# Editing a nanobody against CheX

The target is the chemotaxis protein CheX from an Omnitrophica bacterium.

Target sequence: MKSAHINPFLTACTDVFMEATSNVLERKEVTTERIETLRFPVTVFLGIAGPLWGQVFYCFEKDTARRTAGKMMGLATPPAELDELSLSAVAELGNIMTGRAIHEFEKMDLQLILTPPSVLLGDRIEYFFSIPTVNIHFTCPFGDIVASVGLVDTQLPPEAPIVVSKKLD

Starting nanobody, numbered sequentially along the chain: EVQLVESGGGLVQPGGSLRLSCVGSGRSLSIYTVGWYRQAPGQEPEFLARIEPSGSTEYADSVKGRFTISRDLAKSTVYLQMDYLKPEDTAVYYCNAYMKFQAPEAWGQGTQVTVSS

Structure prediction before any mutation:
Amino acid sequence: MKSAHINPFLTACTDVFMEATSNVLERKEVTTERIETLRFPVTVFLGIAGPLWGQVFYCFEKDTARRTAGKMMGLATPPAELDELSLSAVAELGNIMTGRAIHEFEKMDLQLILTPPSVLLGDRIEYFFSIPTVNIHFTCPFGDIVASVGLVDTQLPPEAPIVVSKKLD
Amino acid sequence: EVQLVESGGGLVQPGGSLRLSCVGSGRSLSIYTVGWYRQAPGQEPEFLARIEPSGSTEYADSVKGRFTISRDLAKSTVYLQMDYLKPEDTAVYYCNAYMKFQAPEAWGQGTQVTVSS
């Protein structure tokens, strides 16, 4: 995966996090290590389809997710638990970040669509993901957030309605 | 808590144009889905246009091609540009804002648009 495919996510994540929480999200490092275990207990997952195909993960500690959700919802104090509303807020954050990033690909004449966000909860979830990923390690006042982006050129045409789109035909 | 104020309504001749503004305060509108609706007396509100936090837009068929929704995130403002106005466009225009998984929606007070024949 080329660096040109990562920069939209760097910009989108930092901008959206500031807009959503009024807090700075700083990039600490970018790695390309294969991730075989989700080491964060909260993961937001989205699929991407089109001329580029793949997946994006946004990984949070529980406390980081709670505080992020609290800010998105405009609460003076964060929720005590990751309830359904808090998980929905964190999922929507991932959706907005990815949506902003893929709009930058439209400027490159790459029409991409994304799936609805899903949230995976658990400690040290093993998973298999054959597409190479680039991992953007961020930090904020609430803790660390990792965005894992895996995109490749498609080997199959995007002919099936395998993704959810807000645009009507 | 986001608070919304509409402006830009008024009296316009058929074929004219108006631009409505929806200003958000308390919270930035950038993470909200913001929509425009209109309501004539005794009728249900009619959806007109919507802009999502990603920038994606949606329009009702009745206004597609005549109305354009846009936003200025730095000013926390969403606009509705209305062109080729008709007498049938006479109504009170409202903006609303919501986060996809959070209720209730925030609504503005409305702004009157009158298109005189």

All structures and outcomes here are computed predictions, and none has been tested in the laboratory.

## Candidate 1: S54→A

S54→A, in the binder's CDR2, leaves predicted binding about level with the starting design, our first template. Serine rests against target G99 and makes a backbone hydrogen bond to target H103, whereas alanine only grazes G99. Those contacts seem to count for little, and the template stays.

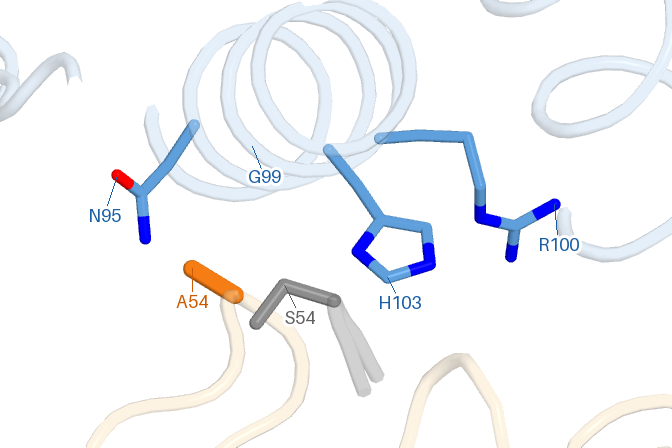
S54→A with target N95, G99, R100 and H103; the old side chain is gray, the new one orange and the target's residues blue. The close-ups each come from a single predicted structure, whose polar contacts are dashed; a bond that most other predictions lack is treated as absent in the text.

## Candidate 2: R27→K, S56→N and F101→Y

Together, R27→K, S56→N and F101→Y are predicted to impair binding. In the template, R27 in CDR1 hydrogen-bonds to the backbone of target M72, S56 in CDR2 brushes target H103, and F101 in CDR3 lies against target S88 and E92. The candidate cannot be placed reliably and is dropped, with no single edit identifiable as the cause.

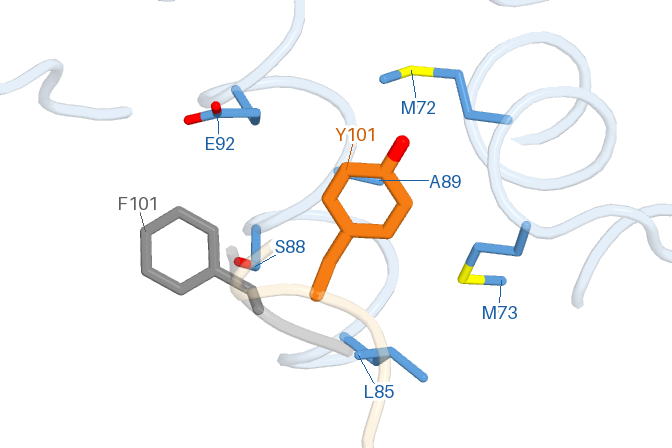
F101→Y with target M72, M73, L85, S88, A89 and E92.

## Candidate 3: S30→D

S30→D, in CDR1, brings a large predicted loss. Serine sits against target E19, and its backbone hydrogen-bonds to target R100. The variant has no dependable pose, but a carboxylate beside target E19 would plausibly be repelled. Serine is retained.

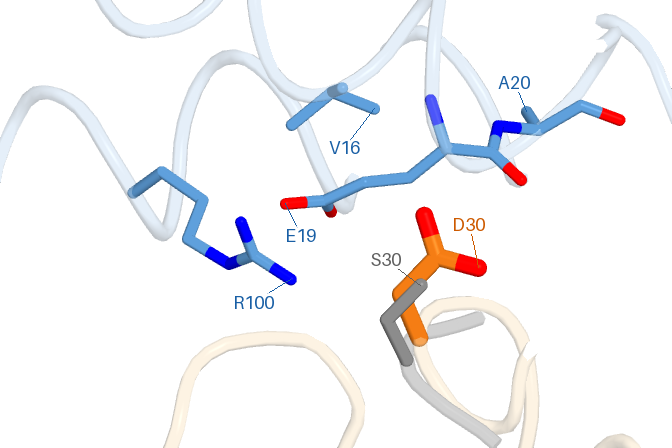
S30→D overlaid on the template's pose, with target V16, E19, A20 and R100.

## Candidate 4: P53→G

For P53→G, in CDR2, the predicted effect is positive. Proline contacts target I96 and makes a backbone hydrogen bond to target R100, while glycine only skims target E92 and I96.

The surrounding contacts shift. Binder S54 moves from target G99 to N95, and binder S30 leaves target E19 and gains a hydrogen bond to target R100. In the binder's framework, L73 now meets that arginine, and R71 no longer holds a like charge near it. Removing the rigid ring may let the binder settle better against the target's helices. This becomes the template.

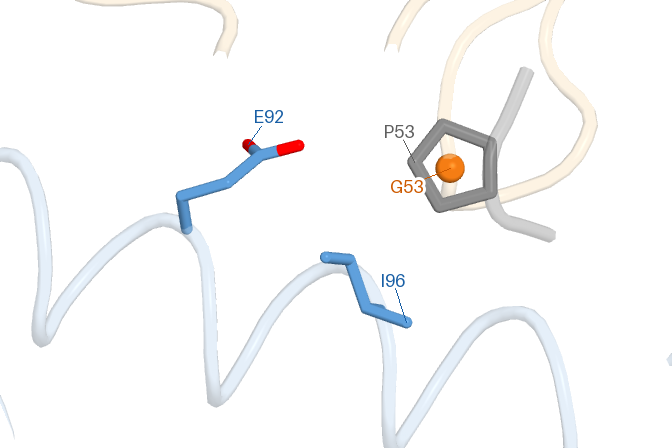
P53→G with target E92 and I96.

## Candidate 5: K100→H

K100→H, in CDR3, gives a predicted loss. Lysine lies against target E92, which histidine hardly reaches. A long, positive side chain probably suits this glutamate better than a shorter, mostly neutral ring, and lysine stays.

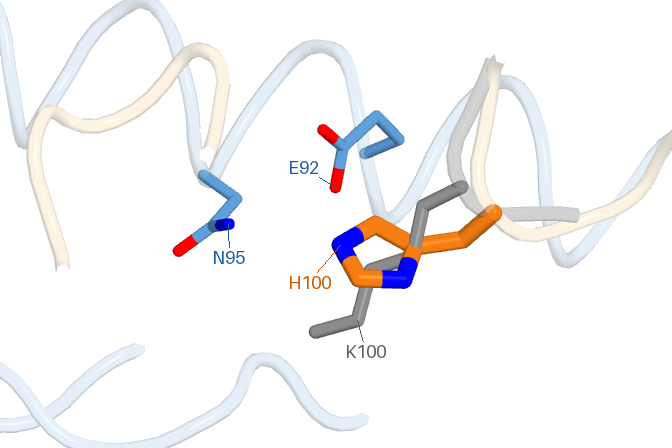
K100→H with target E92 and N95.

## Candidate 6: K100→T and F101→Y

Pairing K100→T with F101→Y is predicted to impair binding severely. The template's K100 touches target E92, and its F101 nestles among target M73, L85, S88, A89 and E92. No reliable pose emerges, and the pair is discarded. Threonine's short reach or tyrosine's hydroxyl in a partly nonpolar patch could be responsible.

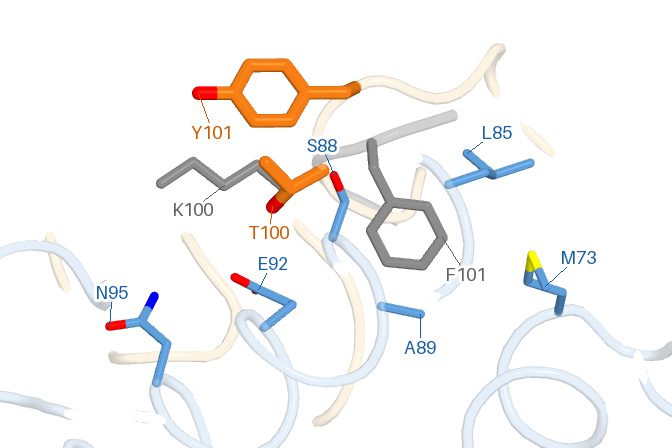
K100→T and F101→Y overlaid on the template's pose, with target M73, L85, S88, A89, E92 and N95.

## Candidate 7: R27→T, S54→H and F101→L

The predicted effect of R27→T, S54→H and F101→L is strongly negative. All three CDRs change at contact points: R27 hydrogen-bonds to the backbone of target E19 and A20, S54 meets target N95, and F101 covers the patch around target A89. Without a trustworthy pose, contacts cannot apportion the loss. The template is unchanged.

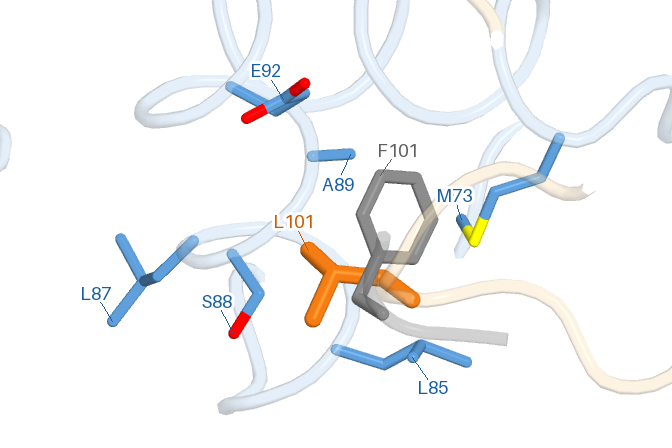
F101→L overlaid on the template's pose, with target M73, L85, L87, S88, A89 and E92.

## Candidate 8: S54→A

S54→A, now beside binder G53, is predicted to improve binding and is carried forward. Serine and alanine both rest on target N95, so the contacts do not explain the gain. The same edit is neutral in candidate 1, which suggests that its value depends on where the neighboring residue positions it.

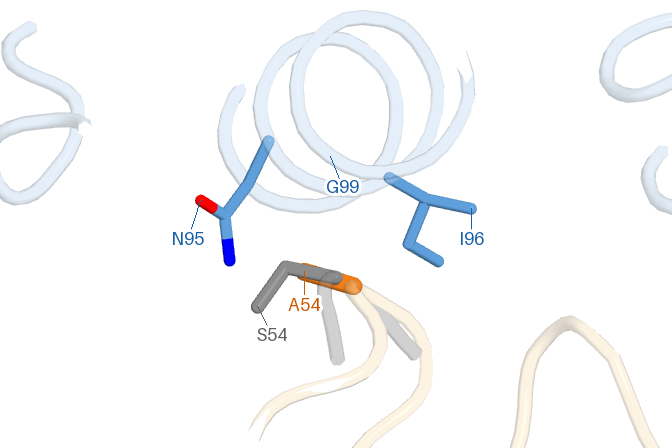
S54→A with target N95, I96 and G99.

## Candidate 9: R27→Q, S28→H and P104→A

A predicted loss follows from R27→Q, S28→H and P104→A. R27 hydrogen-bonds to the backbone of target A20 and M72, and S28 leans on target E19; neither replacement holds a lasting contact. Binder position 104 has none before or after, and binder M99 loses target M72. A loosened CDR1 may be the cause, and the edits are set aside.

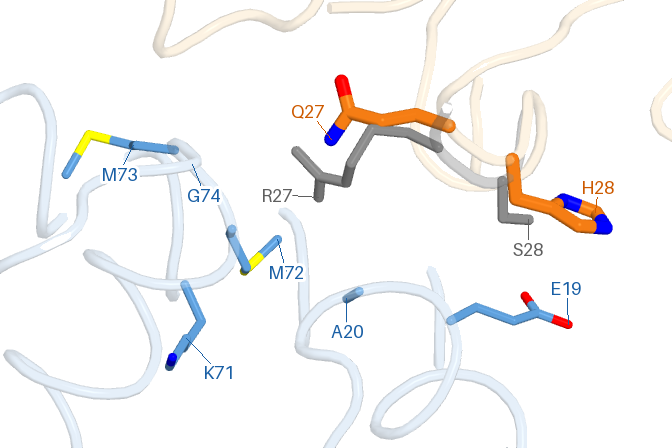
R27→Q and S28→H with target E19, A20 and K71 through G74.

## Candidate 10: G53→D and A54→G

G53→D with A54→G produces a large predicted loss. Aspartate presses against target I96 and E92, bringing two negative charges together, while G54 only brushes target N95 and its neighbors. Binder M99 also loses target M72. Repulsion and poorer packing may outweigh the new contacts, which include a salt bridge from binder K100 to target E92. Neither edit is kept.

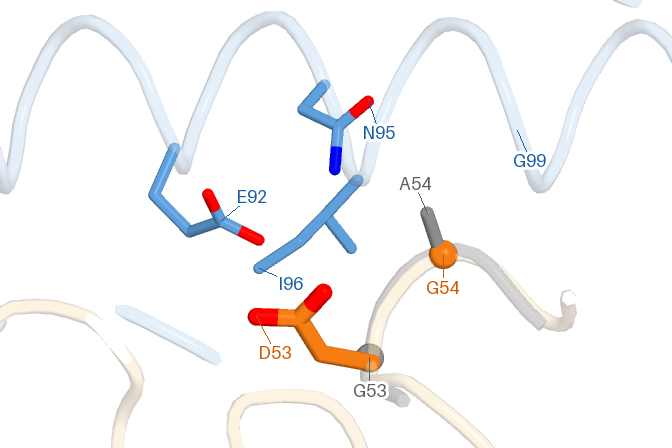
G53→D and A54→G with target E92, N95, I96 and G99.

## Candidate 11: R27→Q

Made alone, R27→Q has a negative predicted effect. The hydrogen bonds to the backbone of target A20 and M72 disappear, as do the contacts of binder S28 with target E19 and binder M99 with target M72. In this template, arginine's reach appears to steady nearby contacts, and it remains.

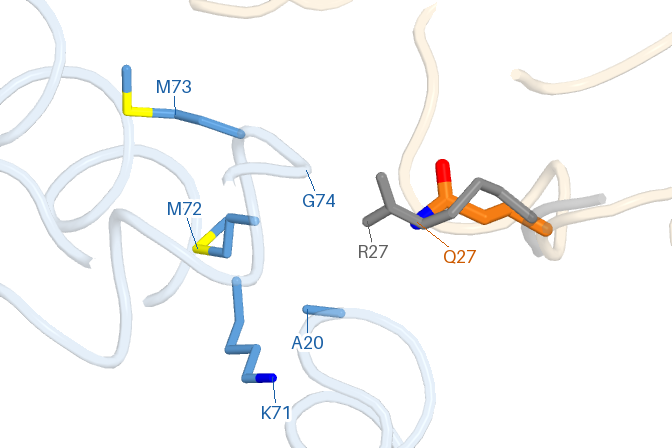
R27→Q with target A20 and K71 through G74.

## Candidate 12: S30→T and F101→L

S30→T and F101→L together are predicted to impair binding greatly. In the template, S30 hydrogen-bonds to target E19 and F101 fills the patch between target M73 and E92. The candidate finds no convincing pose and is rejected. Either the added methyl group or the missing aromatic ring might be at fault.

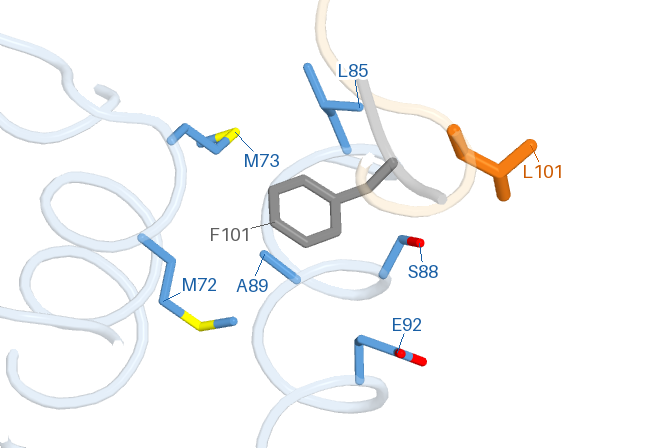
F101→L with target M72, M73, L85, S88, A89 and E92.

## Candidate 13: Y32→F, Y98→R and M99→S

Combining Y32→F, Y98→R and M99→S yields a predicted gain. Binder positions 32 and 98 make no persistent target contact before or after, and S99 gives up methionine's contact with target M72. Nearby, binder K100 forms a salt bridge with target E92, while binder F101 leaves target S88. The benefit may come indirectly through loop shape, though no one edit can be credited. All three enter the template.

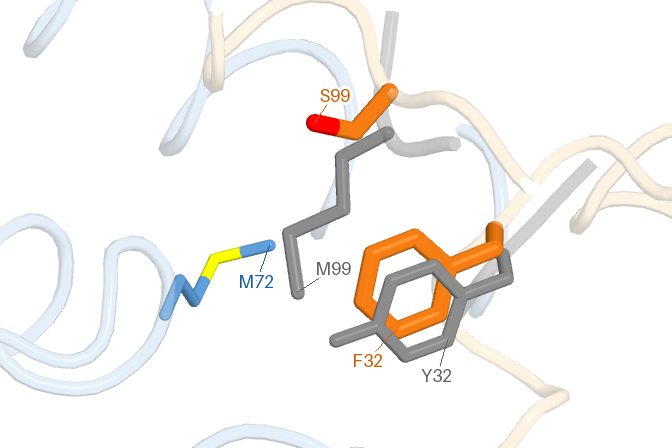
M99→S and Y32→F with target M72.

## Candidate 14: F101→L

By itself, F101→L causes a large predicted loss. Leucine still meets target M72, M73 and A89, but trades E92 for S88. Hydrogen bonds from binder R27 and Q102 to the backbone of target K71 and M73, respectively, also vanish. Hydrophobicity alone seems insufficient: the broad, flat ring may help position the surrounding loops. Phenylalanine stays.

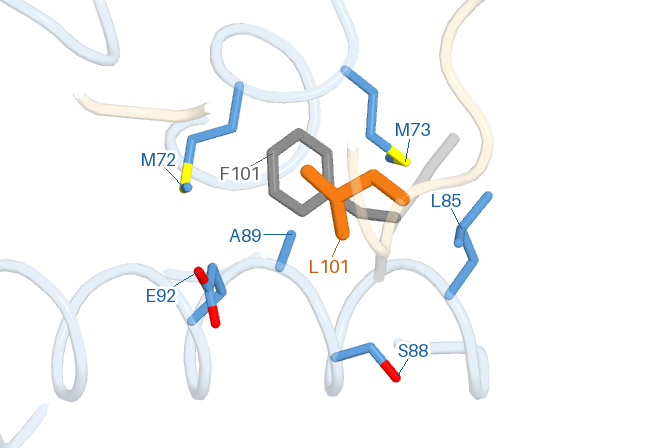
F101→L with target M72, M73, L85, S88, A89 and E92.

## Candidate 15: R27→Q and S28→H

R27→Q with S28→H is predicted to improve binding, and the pair joins the template. Arginine hydrogen-bonds to the backbone of target K71 and M72; glutamine keeps the M72 bond, and histidine replaces serine against target E19. Binder I31, L73 and F101 gain contacts with target M72, R100 and S88, respectively, although binder K100 loses its salt bridge and binder Q102 lets go of target M73.

Candidate 9 contains the same pair, but includes P104→A and lacks the edits at 32, 98 and 99. Either difference could explain the reversal.

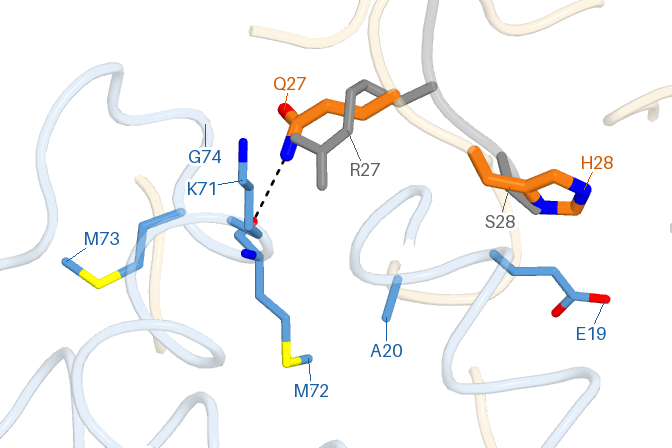
R27→Q and S28→H with target E19, A20 and K71 through G74.

## Candidate 16: F101→S

With F101→S, the predicted effect is strongly negative. Phenylalanine spans target M72, M73, S88, A89 and E92, whereas serine reaches only A89. Binder Q27 and Q102 add hydrogen bonds to the target's backbone, but these apparently cannot replace the ring's nonpolar packing. The template stands.

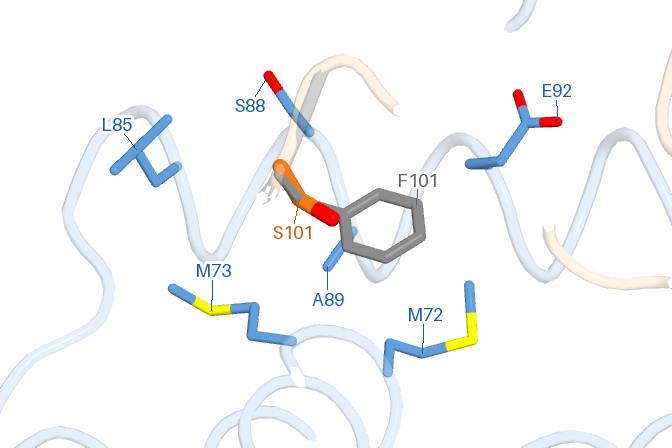
F101→S with target M72, M73, L85, S88, A89 and E92.

## Candidate 17: G53→L

G53→L leads to a large predicted loss and is not adopted. Leucine packs against target I96, which glycine only skims, and binder K100 regains its salt bridge. However, binder A54 loses target N95 and binder L73 loses target R100. Since proline, aspartate (with A54→G) and leucine all fare worse than glycine, a side chain here probably obstructs the fit.

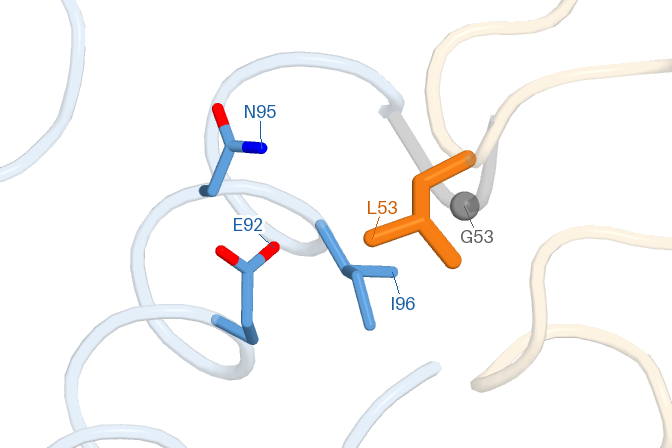
G53→L with target E92, N95 and I96.

## The final design

Candidate 15 is the best overall, with a large predicted gain over the start and a confidently modelled interface. It carries R27→Q, S28→H, Y32→F, P53→G, S54→A, Y98→R and M99→S.

Final sequence: EVQLVESGGGLVQPGGSLRLSCVGSGQHLSIFTVGWYRQAPGQEPEFLARIEGAGSTEYADSVKGRFTISRDLAKSTVYLQMDYLKPEDTAVYYCNARSKFQAPEAWGQGTQVTVSS

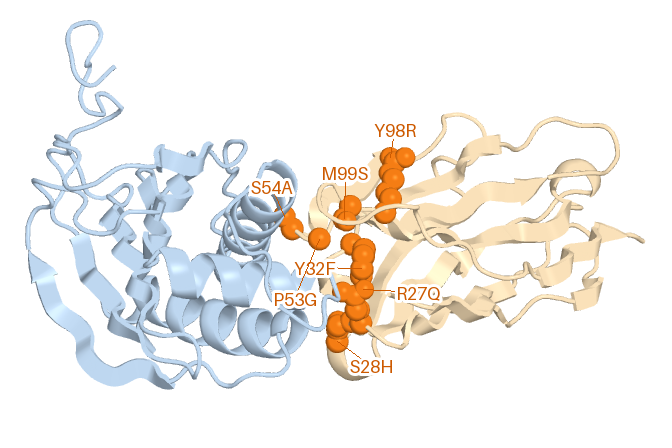
The final complex, with the target pale blue, the binder pale orange and the side chains that differ from the start as orange spheres.

## What CheX wants from a binder

In CDR3, the predictions favor phenylalanine at 101, spread across target M72, M73, S88, A89 and E92. Leucine and serine fall far short, and tyrosine appears only in losing combinations. Lysine is preferred to histidine at 100, though its salt bridge to target E92 accompanies both gains and losses.

In CDR2, they favor glycine at 53 followed by alanine against target N95, with framework L73 resting on target R100. In CDR1, they favor serine at 30, hydrogen-bonded to target E19, and a donor at 27 that reaches the backbone of target M72: arginine, or glutamine alongside H28 in the final background. The binder's nonpolar I31 contacts target A20, M72 and I96, but is never varied.

The predictions argue against bulk at 53, loss of the ring at 101, and acidic side chains beside target E19 or E92.